# Designing an antibody against excinuclease ABC subunit C

The starting design was an antibody Fv, modelled with its loops across a face rich in arginines and aromatic residues. That face belonged to excinuclease ABC subunit C from Candidatus Nealsonbacteria, possibly just one domain of the protein. Every structure here was a prediction, and each verdict on binding came from scoring the modelled interface, not from an experiment.

Target: MYYIYILRWKRNNQFYIGYTNDLTRRIKQHKRGGCSELIYYEAYQSEKIARQRERKLKYYGSAWRALKKRIIA

Starting design: VH: EVQLVESGGSVVQPGRALRLSCAASGITVSDYDMYWVRQAPGKGLEWLGYIEDEPGDTYYADSVKGRFTISRDNSKNTLYLQMNSLRIEDTAVYYCAKGLDPAVSPYLNMDVWGQGTTVTVSS VL: QSVLTQPRSVSGSPGQSVTISCTGTSSDVGFDFGVSWYQQHPGKAPKFMIYDTSIRESGVPDRFSGSKSGNTASLIISGLQAEDEADYYCSSQLNWIVLVFGGGTQLTVL

Modelled complex:
């Protein structure tokens, strides 16, 4: 499985958009700092589709804003 | 302990190609976003692009997109900048830089820099 | 083109404070991505000083501080010393992918 994920940064309530093929390992790396929390992820069987999704979210502000409205109250 | 050493800078004619290397020690390059930045003589810093730690996608500034390619060789712990169709305005000191640990900041920034390698494009 | 505007030069006397500004030219670059500051002495590589607008990198003297208000980030250097004479660059992001530098500010210590 291939993942895209969203962290929220506690210090400034900012977000991080990432990709990984091993979500547990990657979140553990981020948690070393204790500054962020996982708030959302999507899982794909295709690496190509997951990487395309991540690029779209990072590159197009409208894609991110649409997702943010759906997952942030 | 983290050291980045650029090499491959030389004097070349316009239209030629050149490959720069950035050898890293004290880190594994695939664990970090890795950056190329240049500085023309007497000018400011210009971000050229970077390669992500994961999944390893590359992104470029508009000024070099289509001409420059960033890559890495994880077995050699080395970052590369392939520069094609060089122009006189590409004359600069070229730096590689390491991104900050992603556990520390959600943003793009460059905490360790090499000393630079000089590329001169002239006829 | 740079979307981050810095003054070309600032000056100050030893022991005084100076402020170097970094102003975004668009509300989309209103520093949602934070601001980093780099110091560069002549002939040297840039040195990472401040990240996430106000966090000092390890080993940076506490007389260096960062802040922001609206579209303007500030690097504040108190107790100015001769060795602070250098070029200073801010950086931020246009989106999740694109990093930009300001044009740089030459600090002269008189």

I'll mark heavy-chain residues H: and light-chain residues L:, and leave target residues without a prefix. Numbering is sequential along each chain.

CDR-H2 brought acids to the target's helices: H:E52 paired with K58, H:D53 with R26, H:E54 with R25 and R26, and H:D57 with R51 and R55. CDR-H3 stretched from H30 and R32 to the strand residues W9, Q14 and Y16. CDR-L2 met the loop residue R11, while CDR-L3 lay against F15, I17, K58, Y59 and W64. Each trial edited the best design so far, which I'll call the parent.

## The heavy-chain loops and their neighbours

Trial 1 was H:G56Y+H:D101E. The CDR-H2 glycine only grazed R51, and the CDR-H3 aspartate formed a salt bridge with R32. Predicted binding was reduced. Neither new side chain found a steady partner, so the longer acid gave up the bridge and the ring apparently offered nothing in return.

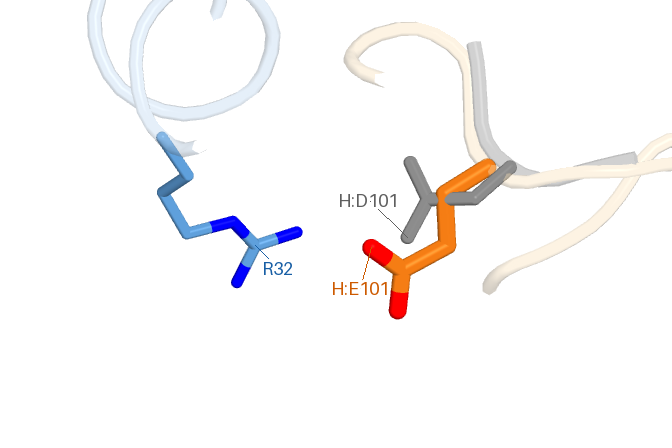
H:D101E beside R32, with the old side chain in gray, the new one in orange and the target in blue. These views use one predicted model apiece and draw its polar contacts as dashes; only those that persist from model to model count as bonds in the text.

Trial 2 combined H:E54S+H:S105W. Besides its salt bridges, the glutamate packed against Y19 and T20 and hydrogen-bonded to T20 and the N21 backbone. The CDR-H3 serine brushed W9 and R11. Predicted affinity decreased sharply, and the complex could not be modelled reliably. Losing the charge or adding the bulk might have been responsible.

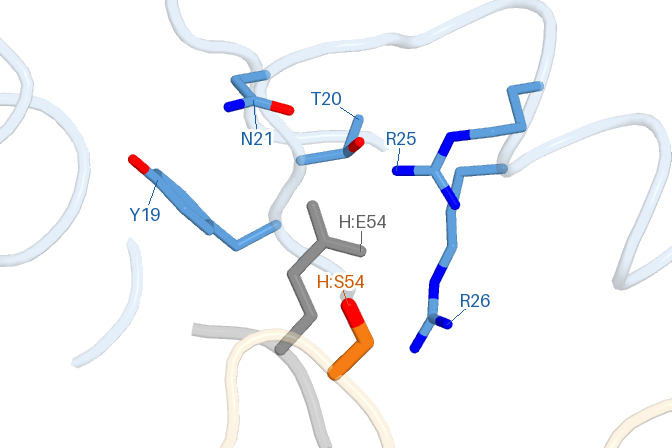
H:E54S with Y19, T20, N21, R25 and R26.

In trial 3, H:P106Y replaced the CDR-H3 proline resting on W9 and Y16. It scored far below the parent. The tyrosine kept both contacts and added hydrogen bonds to S36 and, through its backbone, Q14, but H:E54 stopped packing against Y19 and T20. I'd infer that a compact, rigid proline seated the loops better.

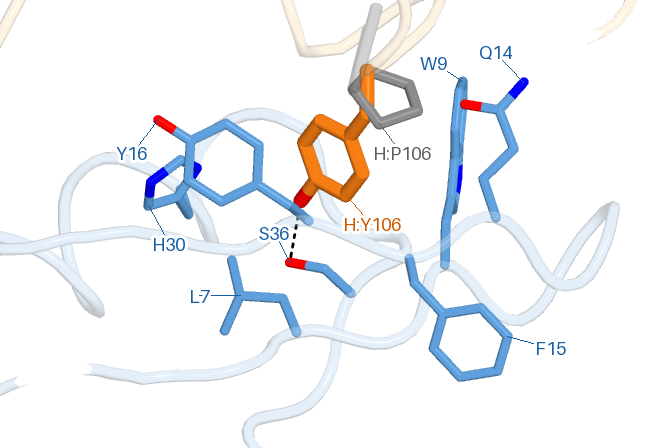
H:P106Y among W9, Q14, Y16 and S36.

Trial 4 visited the light chain with L:D52E+L:I97T. The CDR-L2 aspartate paired with R11, and the CDR-L3 isoleucine leaned on K58 and Y59. This pair was expected to reduce affinity greatly. Glutamate preserved the salt bridge, while threonine hydrogen-bonded to Y59 but no longer packed on K58. Less hydrophobic cover for the lysine's aliphatic stem may have mattered, though the edits weren't separated.

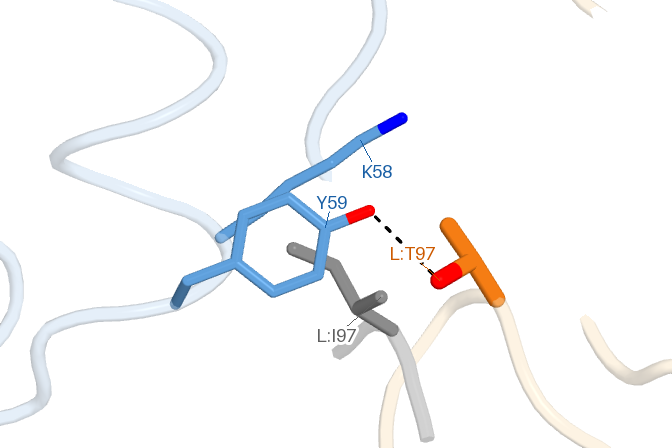
L:I97T next to K58 and Y59.

For trial 5, H:Y59F+H:P106R changed a CDR-H2 tyrosine that skimmed R55, along with the proline on W9 and Y16. Predicted affinity decreased. The phenylalanine hardly reached the target. The arginine hydrogen-bonded to Y16 but brought positive charge near R26, a plausible source of repulsion. The binder shifted, and H:D53 lost its bridge to R26.

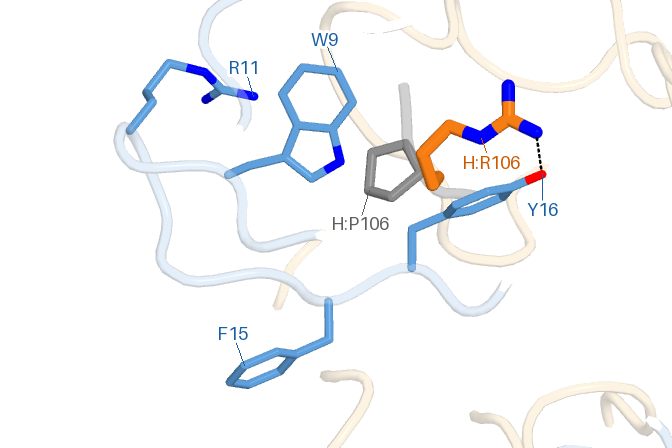
H:P106R with W9, R11, F15 and Y16.

Trial 6, H:E54V+H:S105G, returned to the glutamate bridging R25 and R26 and the serine at the edge of W9 and R11. Predicted binding was greatly reduced. The binder moved, leaving valine against R26 and Q29 and glycine still peripheral. Valine cannot form salt bridges, and H:D53 also traded R26 for R32, suggesting that the glutamate had helped hold this loop in place.

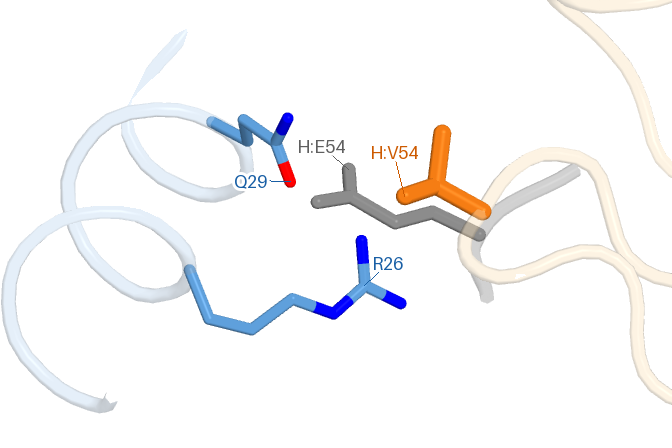
H:E54V near R26 and Q29, with the old binder superimposed on the new pose.

## Across CDR-H3, CDR-L3 and CDR-H2

Trial 7 paired H:A103L+L:W96E. The CDR-H3 alanine sat against H30, and the CDR-L3 tryptophan covered F15, I17, K58 and W64. The design scored far below the parent, with no dependable binding arrangement to inspect. Burying a charge among those nonpolar groups could have been costly, but the leucine's share was unknown.

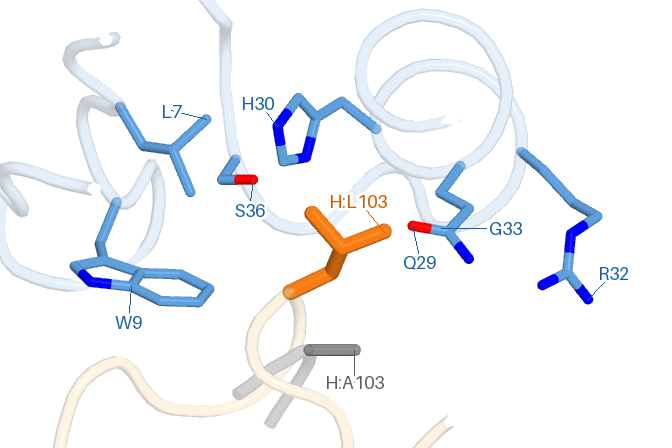
H:A103L with Q29, H30, R32 and nearby target residues.

Next came trial 8, H:D57S+H:V104L. The aspartate bridged R51 and R55, despite lying near the target's own E54, and the CDR-H3 valine lightly touched W9 and R11. Predicted affinity decreased. Serine managed a hydrogen bond to R51, and the leucine's backbone made one to R11. These probably could not make up for the lost charge pairing.

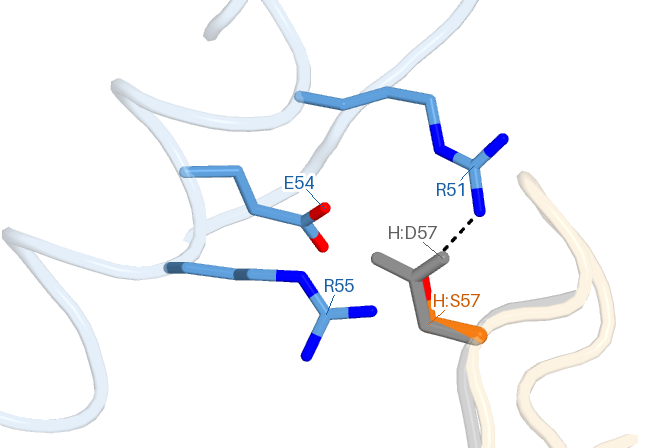
H:D57S facing R51, E54 and R55.

Trial 9 made the single edit L:W96Q, at the tryptophan lying across F15, I17, K58 and W64. Predicted binding was improved, and this became the parent. Glutamine packed against Y16, I17, K58 and Y60 and hydrogen-bonded to Y60 and the I17 backbone, while its own backbone bonded to that of K58. Nearby, L:N95 gained a bond to the Y59 backbone. A slim, neutral amide seemed to suit this site, since it could both donate and accept hydrogen bonds along the strand's edge.

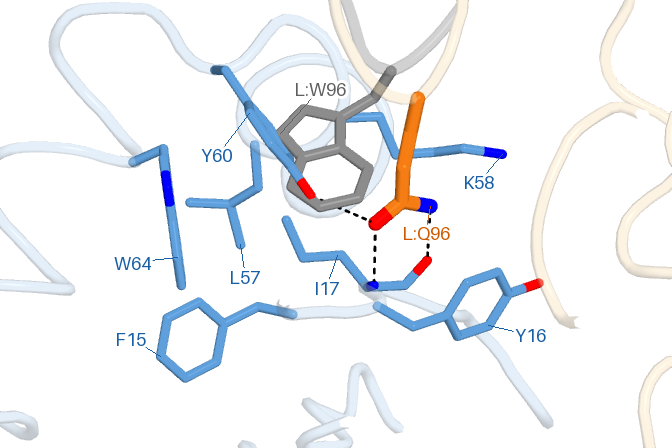
L:W96Q among F15, Y16, I17, K58, Y60 and W64.

On that parent, trial 10 tried H:E54Y+H:P55K. The glutamate still held T20, R25 and R26, and the neighbouring proline packed against Y19 and R51. Predicted affinity decreased steeply. Tyrosine made only glancing contact. Lysine found a salt bridge with the target's E54 but sat close to K58. Making the loop more positive likely worked against it on such a basic surface.

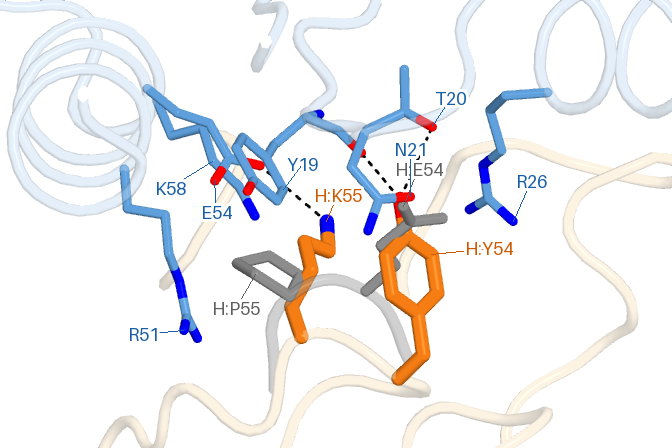
H:E54Y+H:P55K with Y19, T20, R26, R51, E54 and K58.

## The rim of the interface

Trial 11 was H:A103I+L:D32W. The alanine now rested on R32, while the CDR-L1 aspartate touched Q14 and bonded to N12 through its backbone. Predicted binding was essentially unchanged, so the parent stayed. Isoleucine packed against Q29, tryptophan had no lasting contact, and H:D101 lost its bridge to R32. These contacts seemed fairly dispensable, unless gains and losses cancelled.

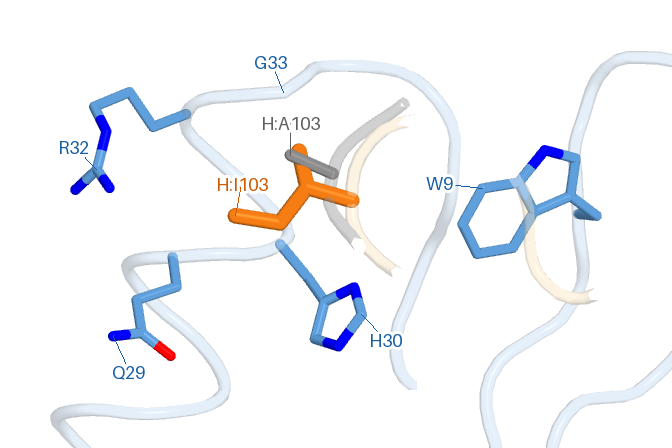
H:A103I near Q29, H30 and R32.

In trial 12, L:N95Y replaced the CDR-L3 asparagine that packed against Y59 and Y60 and bonded to the Y59 backbone. It scored about level with the parent and wasn't kept. The ring only skimmed the target, and L:Q96 lost its backbone bond to K58. New packing by H:P102 on Q29 and H:Y107 on Y16 may have compensated.

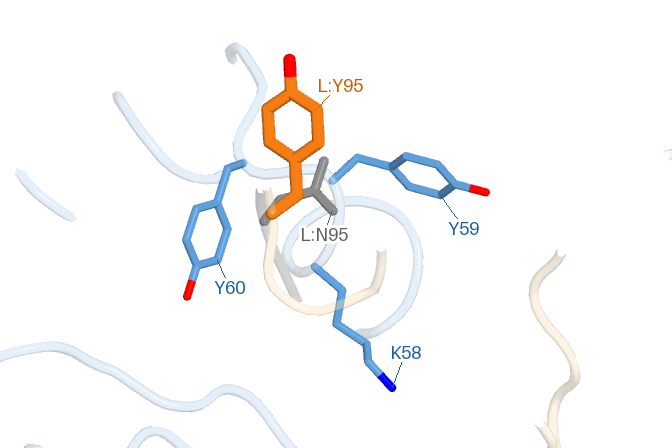
L:N95Y beside K58, Y59 and Y60.

## The strand face and the flanking helices

Trial 13 tested H:P106R alone, again replacing the proline on W9 and Y16. The edit was expected to reduce affinity. Arginine retained that packing, reached H30 and hydrogen-bonded to Y16, yet once more approached R26. As with tyrosine here, H:E54 lost its packing on T20. Both replacements suggested that a larger side chain unsettled the fit, with charge perhaps an added problem for arginine.

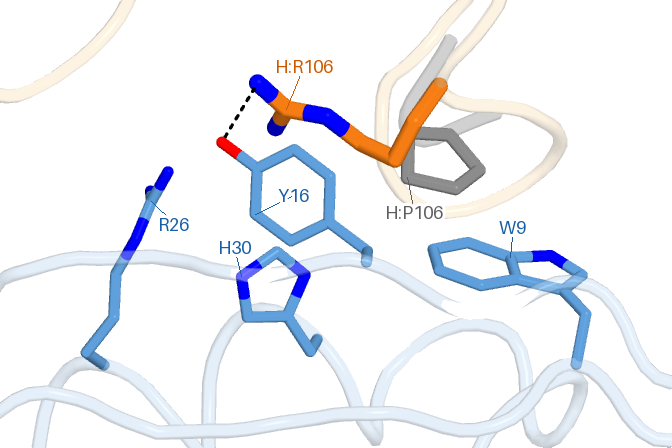
H:P106R with W9, Y16, R26 and H30.

Trial 14, H:Y59E, changed a tyrosine that by now packed against R55 and the target's Y59. It scored below the parent. Glutamate formed a salt bridge with R55 but gave up the packing, so even on this basic target, an extra acid was apparently worth less than a well-placed tyrosine.

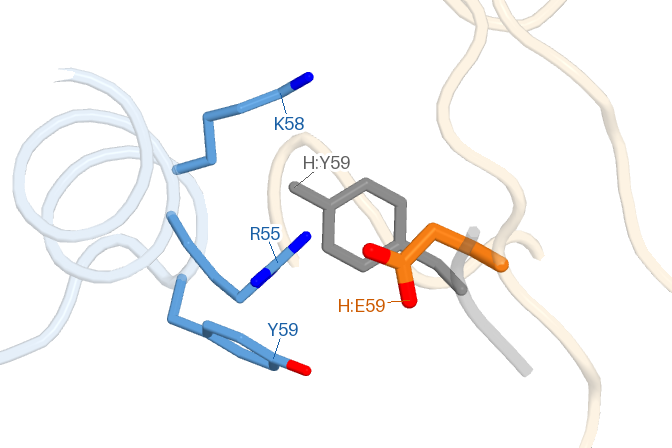
H:Y59E facing R55, K58 and Y59.

Trial 15 joined H:Y107F+L:I97V. In this parent the CDR-H3 tyrosine only brushed W9, N12, Q14 and F15, while the isoleucine lay against K58 and Y59. Predicted affinity increased, and both edits were carried forward. Phenylalanine settled against W9, Q14, F15 and Y16, and valine, unlike the earlier threonine, kept both of isoleucine's contacts. Dropping the hydroxyl may have let the ring nestle into the aromatic patch, though neither edit was tested alone.

H:E54 also lost its Y19 packing and N21 bond here, as it had in several lower-scoring designs. Those losses alone were therefore a poor explanation for the earlier results.

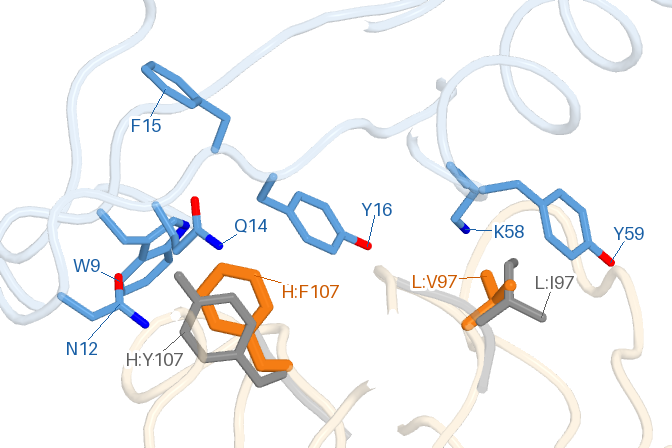
H:Y107F+L:I97V with W9, Q14, F15, Y16, K58 and Y59.

Trial 16 brought H:D57Y+H:P102S, changing the aspartate between R51 and R55 and the CDR-H3 proline against Q29. Predicted binding was strongly reduced. Tyrosine packed on Y19 and R51, serine made little contact, and H:P55 and H:Y59 lost their packing on R51 and R55, respectively. As with H:D57S, removing the salt bridges was a likely cost, although the proline may have mattered too.

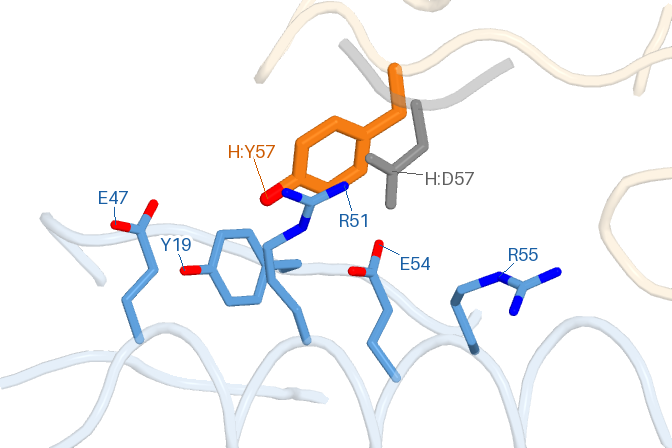
H:D57Y with Y19, R51, E54 and R55.

Trial 17 was L:D32I+L:Q96N. The aspartate now barely reached N12 and Q14, while the glutamine packed against Y16, I17, K58 and Y60 and bonded to the I17 and K58 backbones. The pair was expected to enhance affinity, and both edits were kept. Isoleucine stayed peripheral. Asparagine retained those backbone bonds and added one to the F15 backbone, and L:N95 regained the Y59 backbone bond it had lost in trial 15. The shorter amide plausibly matched the strand more closely, though a contribution from L:D32I couldn't be excluded.

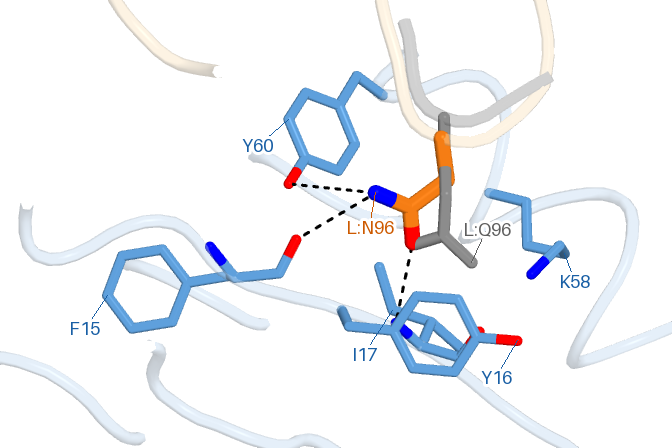
L:Q96N with F15, Y16, I17, K58 and Y60.

## What the predictions favored

The design from trial 17 was the best overall. It carried H:Y107F+L:D32I+L:W96N+L:I97V, had a confidently modelled interface, and scored far above the start.

Final design: VH: EVQLVESGGSVVQPGRALRLSCAASGITVSDYDMYWVRQAPGKGLEWLGYIEDEPGDTYYADSVKGRFTISRDNSKNTLYLQMNSLRIEDTAVYYCAKGLDPAVSPFLNMDVWGQGTTVTVSS VL: QSVLTQPRSVSGSPGQSVTISCTGTSSDVGFIFGVSWYQQHPGKAPKFMIYDTSIRESGVPDRFSGSKSGNTASLIISGLQAEDEADYYCSSQLNNVVLVFGGGTQLTVL

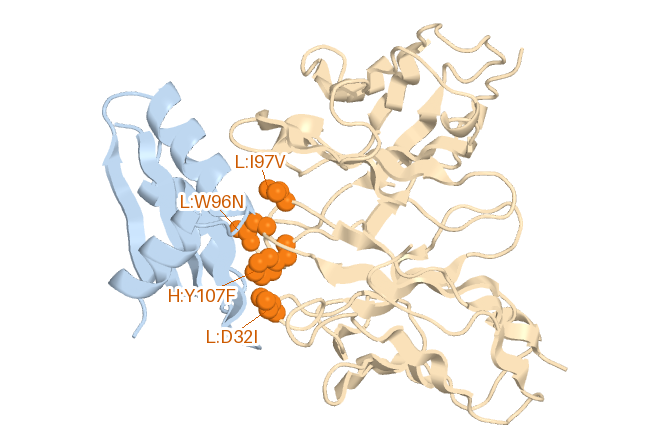
The whole final complex, with the target in pale blue, the binder in pale orange and side chains that differ from the start as orange spheres.

So what did this target want? Along its basic helices, the predictions favored an acidic CDR-H2, especially H:E54 at R25 and R26 and H:D57 at R51 and R55, supported by H:E52 and H:D53. Every design that replaced H:E54 or H:D57 scored lower, although each carried a second edit. H:P55 and H:Y59 supplied packing, and L:D52 held R11.

Against the strands, the models preferred compact H:P106 on W9 and Y16, with the nonpolar ring of H:F107 beside it. The clearest gain came from a neutral amide at light-chain position 96, bonding to the target's backbone, with asparagine in the best design. Next door, a branched hydrophobic residue such as L:V97 covered K58 and Y59.

The predictions argued against stripping those CDR-H2 acids, enlarging H:P106, adding positive charge near R26 or K58, and trading H:Y59 for an acid. An acid at light-chain position 96 was also suspect, and extra bulk at the rim brought no predicted benefit.